# Nanobody variants against a putative restriction endonuclease domain

The binder, a nanobody, covers a surface where a helix and its following loop lie beside a strand, loop and strand segment, mixing hydrophobic side chains with glutamates. The target is a putative restriction endonuclease domain-containing protein from Bacteroidota.

Target sequence: MATQIQKRLFTVAEYHKMGEVGILPERGVELINGEIIEMSPIGSKHAKVVKKLNKMLGKIFGDEAIISIQDPIIANDLSEPEPDVAVLKYRADFYEDELPHGEDVLLIIEVADTTLVYDSKVKLPLYAASGIPECWVIDLRKKEIQVYWQADDNAYRYLELFHLEDAIHAKTINLELSVAEIFG

Starting nanobody: QVQLQESGGGLVQPGGSLRLSCAASGFPFANATMSWVRQAPGEGREWVSDITGYSGRTYYADSVKGRFTIARDNVKNTLYLLMDSLKSDDTAVYYCARPSVTDLDRDDFAYWGQGTQVTVSS

Predicted structure:
Amino acid sequence: MATQIQKRLFTVAEYHKMGEVGILPERGVELINGEIIEMSPIGSKHAKVVKKLNKMLGKIFGDEAIISIQDPIIANDLSEPEPDVAVLKYRADFYEDELPHGEDVLLIIEVADTTLVYDSKVKLPLYAASGIPECWVIDLRKKEIQVYWQADDNAYRYLELFHLEDAIHAKTINLELSVAEIFG
Amino acid sequence: QVQLQESGGGLVQPGGSLRLSCAASGFPFANATMSWVRQAPGEGREWVSDITGYSGRTYYADSVKGRFTIARDNVKNTLYLLMDSLKSDDTAVYYCARPSVTDLDRDDFAYWGQGTQVTVSS
């Protein structure tokens, strides 16, 4: 008789209870597919790109959307990732009563230094399954931006690469940025 | 306090030319797609042309393709519409507009100017 070791997966509700009783750090963790993941500290280059995106997108979107920075979204009952940047549908209550779900998200941007494989292999399928229409992965090492769009089950159907000399144009919303300005 | 202020309209004969300008302020102009939209008397608003921000890609309605040229100056924050071979059907109020950032539809605009009248008559 074989004994199978089973991981006890946590729901979003259970994850929040752990936070409420103080057994989780306040930051630097996320819940992915029922597992609590500790995130590495971010470096100064990562933080610079996030700051630049926050400033640029805040001015561009104004009152048309809410720019969420390193805050959680609910991707499913077992997953509460903390994307570096999320562009959310505007709500006057700023999601006071419930965290945003995938249907509330117009765009996810992840900034990757050492996490490119994790972002590509784990987070992208999760975002696609959540119905998020477009996701960008900013590769700090290559100074390259990967734009993924058209979620289909657990994957994005399309990918386009943008480099320093390019203007990046979103595929599902009316947004254009200079790649050089993002990295600048 | 987004502001869009059109100028350059007037009376012109068929076959003539006109240049419209739109001074923009209060938002990051170079990042924004900008549009020209027109409204003839008794008609709905009709999209005329778009130009994207940094890349400067241009798009035109079939009714104006080959006759109109959209352009922008990101240093002066100014949008232009160069209209050649004008026809009586081009008579309208022309609006400078910034489309919604969250939606790709050409009939969803977040900001509008007051408009400038273009009249084509003999």
């Amino acid at each position: 008789m074989a004994t199978q070791i089973q991981k006890r997966l946590f729901t979003v509700a259970e994850y929040h209870k752990m936070g409420e009783v103080g057994i989780l750090p306040e930051r630097g963790v996320e819940l992915i597919n029922g597992e609590i993941i500790e995130m590495s500290p971010i470096g100064s280059k990562h933080a610079k790109v996030v700051k630049k995106l926050n400033k640029m997108l805040g001015k561009i979107f104004g009152d048309e959307a809410i720019i969420s920075i390193q805050d959680p979204i609910i991707a499913n009952d077992l997953s509460e990732p903390e994307p570096d940047v999320a562009v959310l549908k505007y709500r006057a209550d700023f999601y006071e009563d419930e965290l945003p779900h995938g249907e509330d998200v117009l765009l996810i941007i992840e900034v990757a230094d050492t996490t490119l494989v994790y972002d590509s292999k784990v987070k992208l399928p999760l975002y696609a399954a959540s119905g998020i229409p477009e996701c960008w992965v900013i590769d700090l090492r290559k100074k390259e931006i990967q734009v993924y769009w058209q979620a289909d089950d657990n994957a994005y159907r399309y990918l386009e690469l943008f480099h320093l000399e390019d203007a990046i144009h979103a595929k599902t919303i009316n947004l254009e940025l200079s790649v050089a300005e993002i990295f600048g | 306090q987004v502001q869009l202020q059109e100028s350059g309209g007037g009376l012109v004969q068929p076959g003539g030319s006109l240049r419209l300008s739109c001074a923009a302020s209060g938002f990051p102009f170079a990042n924004a797609t900008m549009s020209w939209v027109r409204q003839a008397p008794g008609e709905g608003r009709e999209w005329v042309s778009d130009i994207t921000g940094y890349s400067g890609r241009t798009y035109y309605a079939d009714s104006v393709k080959g006759r109109f040229t959209i352009a922008r100056d990101n240093v002066k924050n100014t949008l232009y519409l160069l209209m050649d071979s004008l026809k009586s059907d081009d008579t309208a109020v022309y609006y400078c507009a910034r489309p919604s950032v969250t939606d790709l539809d050409r009939d969803d605009f977040a900001y509008w100017g007051q408009g400038t009248q273009v009249t084509v008559s003999s």

All structures and binding effects here are computed, not measured in a laboratory. Numbering is sequential along each chain, rather than by an antibody scheme. Each variant is made from, and compared with, the best design so far, and mutations carry forward only where stated.

## 1. Val101Arg

Is Val101Arg predicted to strengthen or weaken binding?

Prediction: Neither; computed binding stays about the same. In the binder's CDR3, arginine keeps valine's packing against target Ile60, Phe61 and Glu64, and its backbone hydrogen bonds to Glu64 and Asn174. Those backbone bonds may explain the tolerance.

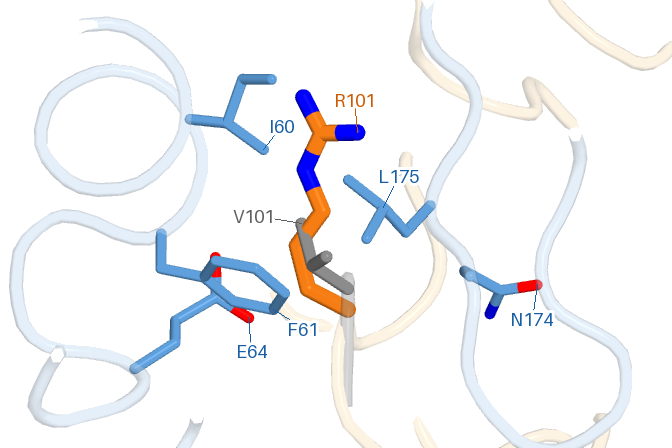
Val101Arg, old side chain gray and new orange, with target Ile60, Phe61, Glu64 and Asn174 in blue. Here and below, any dashes link polar atoms that lie close in one sampled model; some don't hold up in repeat predictions, and the text doesn't count them.

## 2. Arg57Ser and Arg98Tyr

True or false: Arg57Ser with Arg98Tyr weakens predicted binding.

Prediction: True, greatly. Binder Arg57 in CDR2 only grazes target His169, while Arg98 in CDR3 forms a salt bridge with target Glu64. The variant cannot be placed reliably. Losing the charge pair is a plausible cause, though the mutations are not separated.

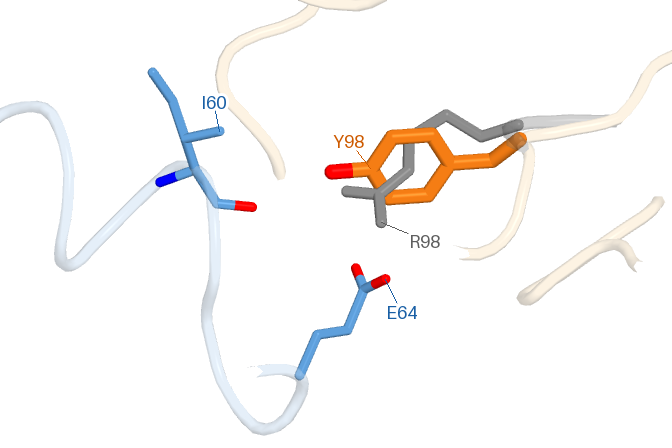
Arg98Tyr overlaid on the earlier design's pose, with target Ile60 and Glu64.

## 3. Tyr54Lys

Is Tyr54Lys worth making?

Prediction: Probably not; binding is expected to fall sharply. This CDR2 tyrosine rests against target Ala167, Leu177 and Ser178 and hydrogen-bonds to Glu181. With lysine, no dependable complex emerges. A flexible, charged side chain may suit this partly hydrophobic patch poorly, despite the nearby glutamates.

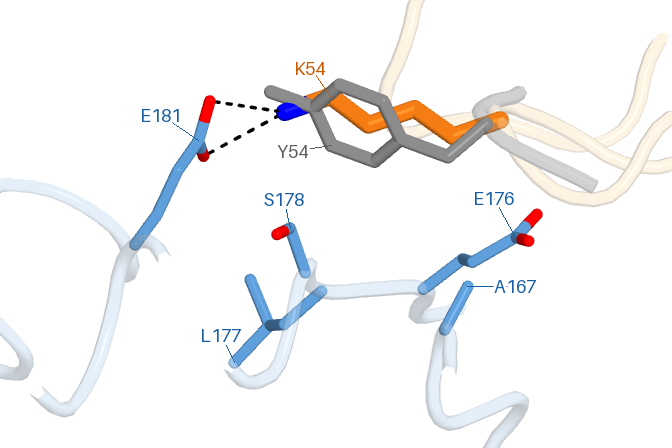
Tyr54Lys with target Ala167, Leu177, Ser178 and Glu181.

## 4. Ser55Met

Is Ser55Met worse at binding than the best design so far?

Prediction: No, they are modelled as comparable. Binder Ser55 in CDR2 hydrogen-bonds to target Glu176 through both backbone and side chain, whereas methionine merely brushes Ala167 and Glu176. Those bonds therefore appear dispensable here.

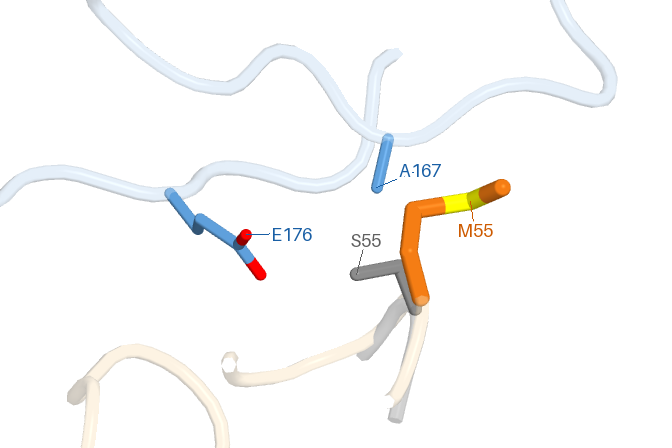
Ser55Met with target Ala167 and Glu176.

## 5. Pro28Glu and Leu104Phe

Do Pro28Glu and Leu104Phe together improve binding?

Prediction: No, computed binding is far worse. Binder Pro28 in CDR1 lies against target Lys59 and Ile60, and Leu104 in CDR3 against the target loop at Thr172, Ile173 and Asn174. The variant's placement is uncertain. Either the new charge or the bulkier ring could disturb that packing.

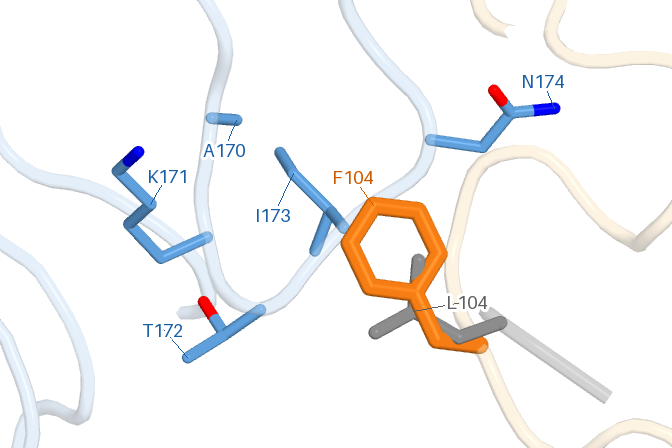
Leu104Phe with target Thr172, Ile173 and Asn174.

## 6. Pro28Asp and Asp103Gln

Would a variant with Pro28Asp and Asp103Gln bind less well?

Prediction: Yes, much less well, with no trustworthy modelled arrangement. Binder Asp103 in CDR3 hardly reaches target Asn174, so suspicion falls more on replacing the rigid, nonpolar proline beside target Lys59 and Ile60. Neither mutation is isolated, however.

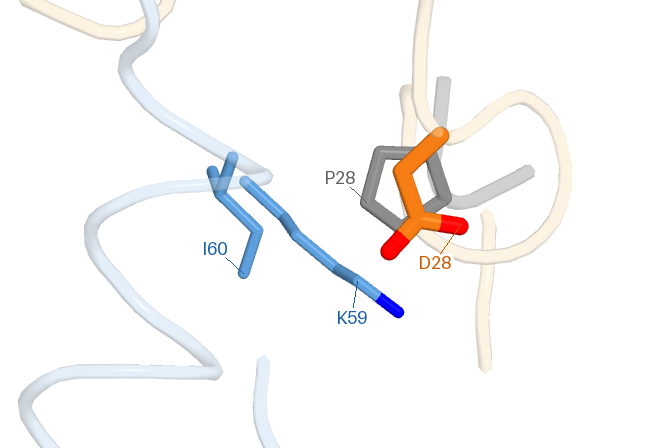
Pro28Asp with target Lys59 and Ile60.

## 7. Pro28Phe and Arg98Met

Are Pro28Phe and Arg98Met predicted to strengthen or weaken binding?

Prediction: To weaken it severely, leaving the binder's position unresolved. Phenylalanine puts a large ring where proline meets target Lys59 and Ile60, and uncharged methionine cannot form the salt bridge to target Glu64. Either could be responsible.

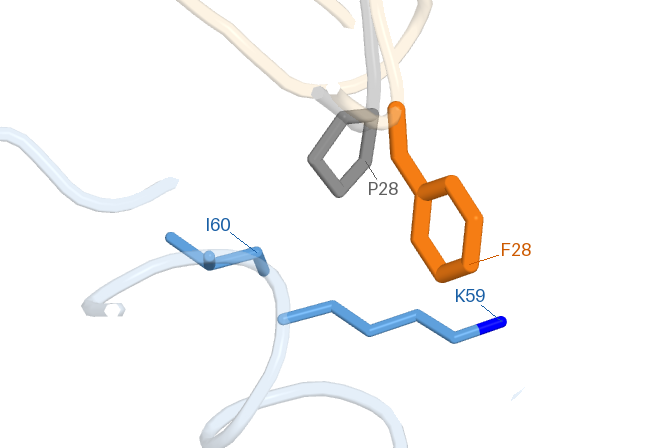
Pro28Phe overlaid on the earlier design's pose, with target Lys59 and Ile60.

## 8. Asn31Tyr

True or false: Asn31Tyr makes a weaker binder.

Prediction: False; computed binding barely shifts. In CDR1, asparagine touches target Ile60 and hydrogen-bonds to the Glu176 backbone. Tyrosine covers target Met56, Ile60 and Leu177 and bonds to Glu181 instead. Binder Tyr54 meanwhile loses its contacts with Leu177 and Glu181, so gains and losses may cancel.

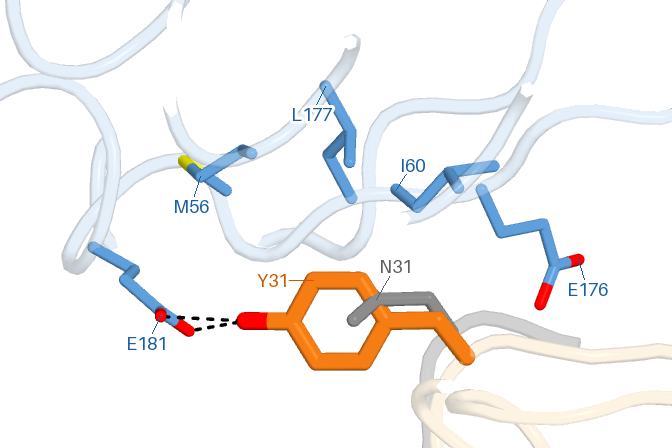
Asn31Tyr with target Met56, Ile60, Leu177 and Glu181.

## 9. Arg98Asn and Ser100Gly

Is pairing Arg98Asn with Ser100Gly worthwhile?

Prediction: Probably not; a steep drop in binding is expected. Both original CDR3 side chains engage target Glu64, arginine by a salt bridge and serine by a hydrogen bond. Removing both charge and hydroxyl may explain why no convincing complex appears.

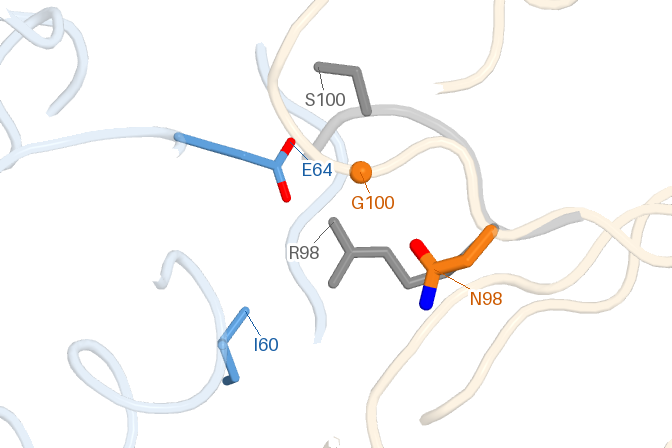
Arg98Asn and Ser100Gly overlaid on the earlier design's pose, with target Ile60 and Glu64.

## 10. Thr33Ser and Thr102Ser

Does the variant with Thr33Ser and Thr102Ser bind worse than the best design so far?

Prediction: Yes, far worse, and its modelled position is unreliable. Binder Thr33 in CDR1 hydrogen-bonds to target Asn174, while Thr102 in CDR3 nestles against target Phe61, Glu64 and Leu106. Each serine keeps the hydroxyl but lacks a methyl group, suggesting that branching matters at one or both positions.

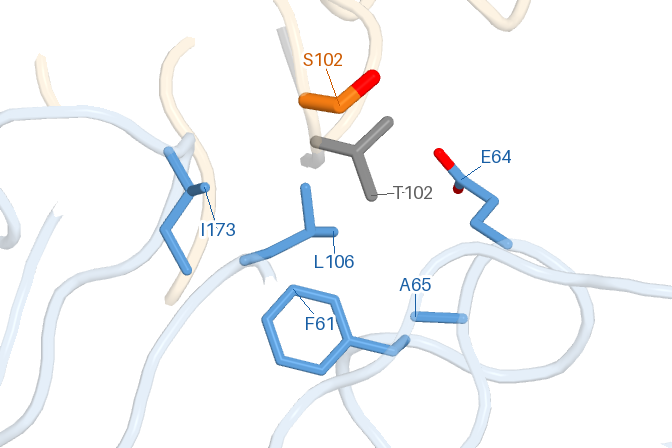
Thr102Ser with target Phe61, Glu64 and Leu106.

## 11. Asp103Ser

Does Asp103Ser make the nanobody bind better?

Prediction: Yes, computed binding goes up, and the mutation carries forward. Aspartate and serine both only skim target Asn174, so the contacts do not explain the gain. Removing a negative charge near an acidic surface might help.

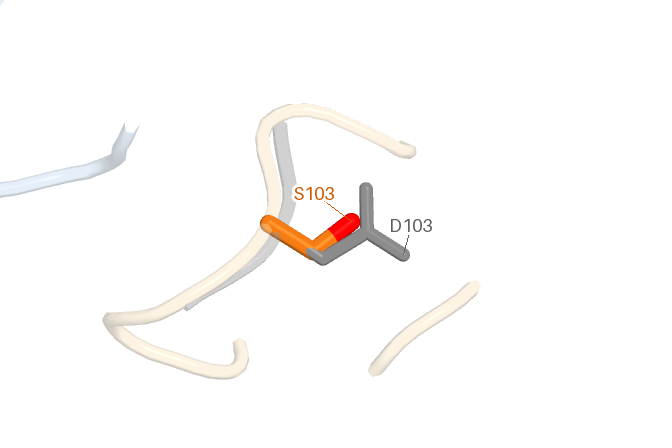
Asp103Ser, with no target residue close enough to be drawn.

## 12. Arg98Asn

Would the Arg98Asn variant bind less well than the best design so far?

Prediction: Yes, a large loss is expected, with no well-defined complex. Short, neutral asparagine cannot reproduce the salt bridge to target Glu64. This single mutation isolates binder Arg98, whose loss could also account for variants 2, 7 and 9.

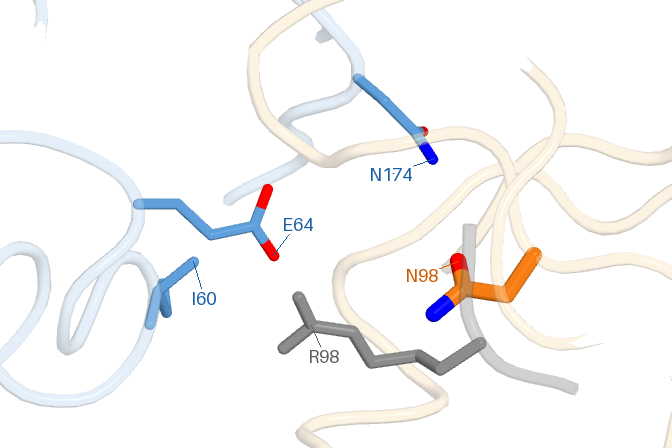
Arg98Asn with target Ile60, Glu64 and Asn174.

## 13. Asn31Trp and Thr102Arg

Are Asn31Trp and Thr102Arg predicted to strengthen or weaken binding?

Prediction: To weaken it. Tryptophan spreads over target Met56, Lys59, Ile60 and Glu181 but loses asparagine's bond to the Glu176 backbone. Arginine trades threonine's packing against target Phe61, Glu64 and Leu106 for glancing contacts. It may be too long and polar for that site, though either mutation could contribute.

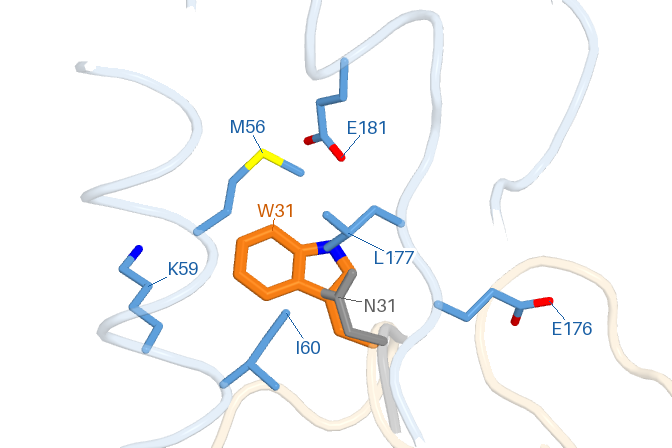
Asn31Trp with target Met56, Lys59, Ile60 and Glu181.

## 14. Asn31Tyr and Ala32His

True or false: Asn31Tyr with Ala32His makes a weaker binder.

Prediction: False; modelled binding strengthens, and both mutations are kept. Tyrosine meets target Ile60, Leu177 and Glu181, hydrogen-bonding to Glu181 instead of the Glu176 backbone. Next door in CDR1, where alanine has no steady contact, histidine leans on Ile60 and bonds to its backbone. Since Asn31Tyr alone changes little in variant 8, the gain probably comes from histidine or the pairing.

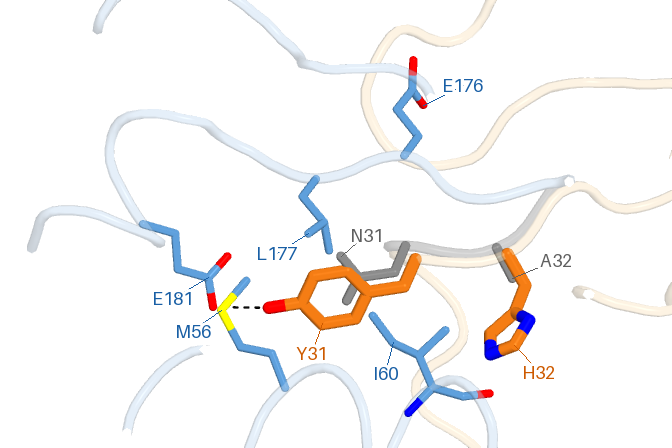
Asn31Tyr and Ala32His with target Met56, Ile60, Leu177 and Glu181.

## 15. Tyr54Val and Thr102Val

Are Tyr54Val and Thr102Val worth making together?

Prediction: Probably, yes. A gain in binding is expected, and both carry forward. Binder Val54 keeps tyrosine's contacts with target Ala167, Glu176 and Ser178 and adds Leu177, so a compact hydrophobic residue may fit these strands better. Binder Val102 meets target Phe61, Glu64 and Leu106 just as threonine does, with a methyl replacing the hydroxyl.

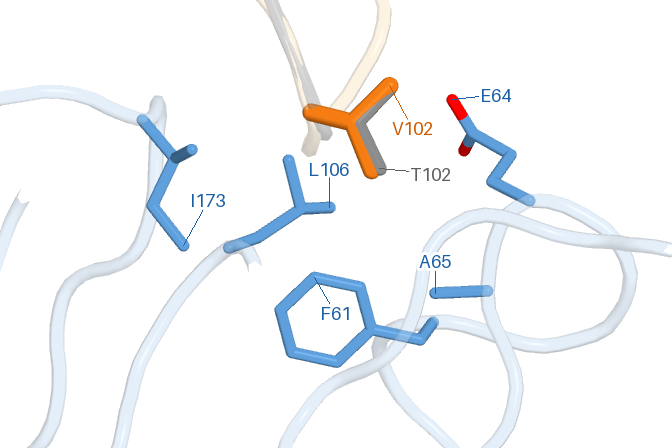
Thr102Val with target Phe61, Glu64 and Leu106.

## 16. Val54Ile

Is Val54Ile worse at binding than the best design so far?

Prediction: No, computed binding is comparable. Isoleucine retains the packing against target Ala167, Glu176, Leu177 and Ser178 and the backbone hydrogen bond to Glu176. The extra carbon seems to fit without adding anything.

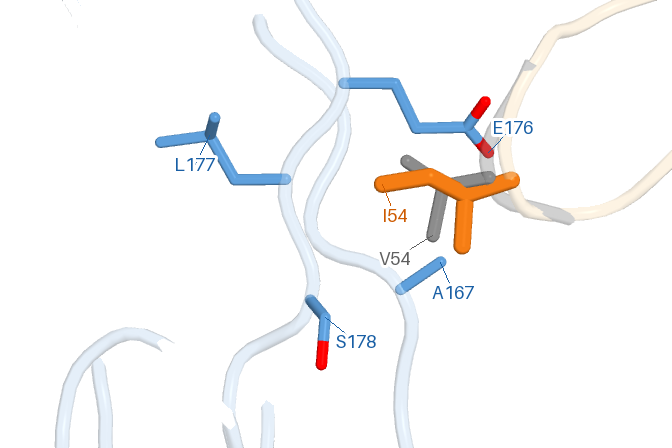
Val54Ile with target Ala167, Glu176, Leu177 and Ser178.

## 17. Val101Thr

Does Val101Thr improve binding?

Prediction: No, modelled binding stays about level. Threonine loses valine's contact with target Ile60 but adds a side-chain hydrogen bond to Glu64, perhaps an even trade. Packing against Phe61 and the backbone bonds to Glu64 and Asn174 persist, as with arginine.

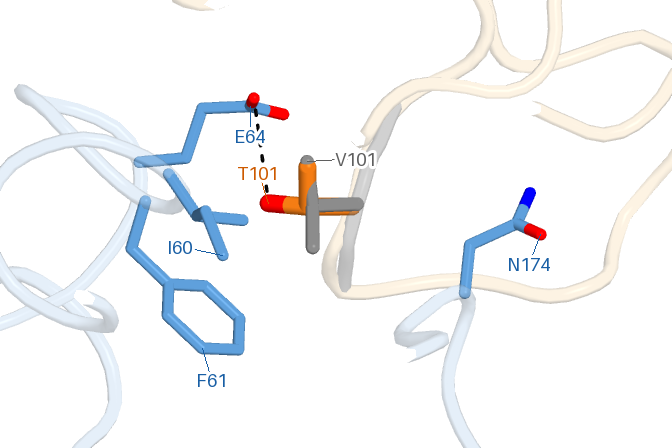
Val101Thr with target Ile60, Phe61, Glu64 and Asn174.

## 18. Val54Ile and Val102Thr

Would a variant with Val54Ile and Val102Thr bind less well?

Prediction: No, it is expected to bind about as well. Both positions keep their contacts, although binder Pro28 loses touch with target Ile60. Given variant 16, threonine and valine seem interchangeable at binder position 102, which points to Tyr54Val as the likelier source of the gain in variant 15.

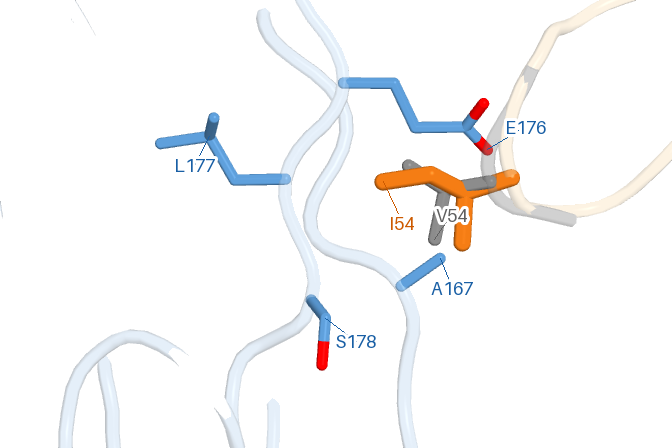
Val54Ile beside target Ala167, Glu176, Leu177 and Ser178.

## What this target wants from a binder

The best design overall is variant 15, carrying Asn31Tyr, Ala32His, Tyr54Val, Thr102Val and Asp103Ser. It is predicted to bind far better than the start, with a confidently modelled interface.

Final sequence: QVQLQESGGGLVQPGGSLRLSCAASGFPFAYHTMSWVRQAPGEGREWVSDITGVSGRTYYADSVKGRFTIARDNVKNTLYLLMDSLKSDDTAVYYCARPSVVSLDRDDFAYWGQGTQVTVSS

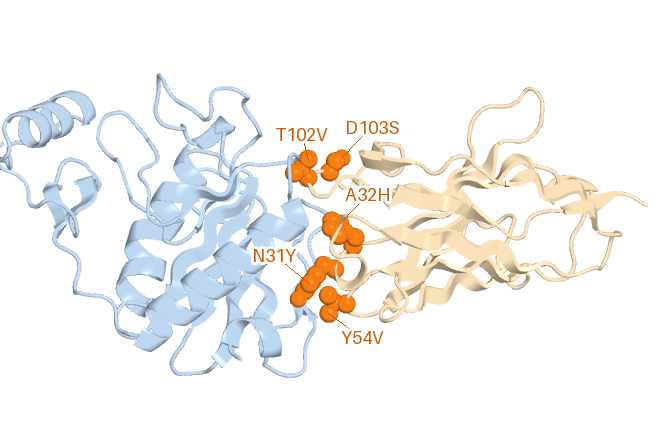
The final complex, target pale blue and binder pale orange, with side chains that differ from the start as orange spheres.

In the binder's CDR3, the predictions favor Arg98 paired with target Glu64, alongside a hydrogen bond from binder Ser100. They also favor valine or threonine at 102, facing target Phe61 and Leu106, and serine over aspartate at 103. Binder position 101 accepts valine, threonine or arginine with its backbone bonds intact.

In CDR1, they favor Tyr31 and His32 together around target Ile60. In CDR2, they favor valine or isoleucine at 54 against the target's strands, while 55 accepts serine or methionine.

The clearest things to avoid in the binder are replacing Arg98 and putting lysine at 54. The predictions also suggest keeping Pro28, Thr33 and Leu104 and avoiding serine or arginine at 102, although that evidence comes only from paired mutations.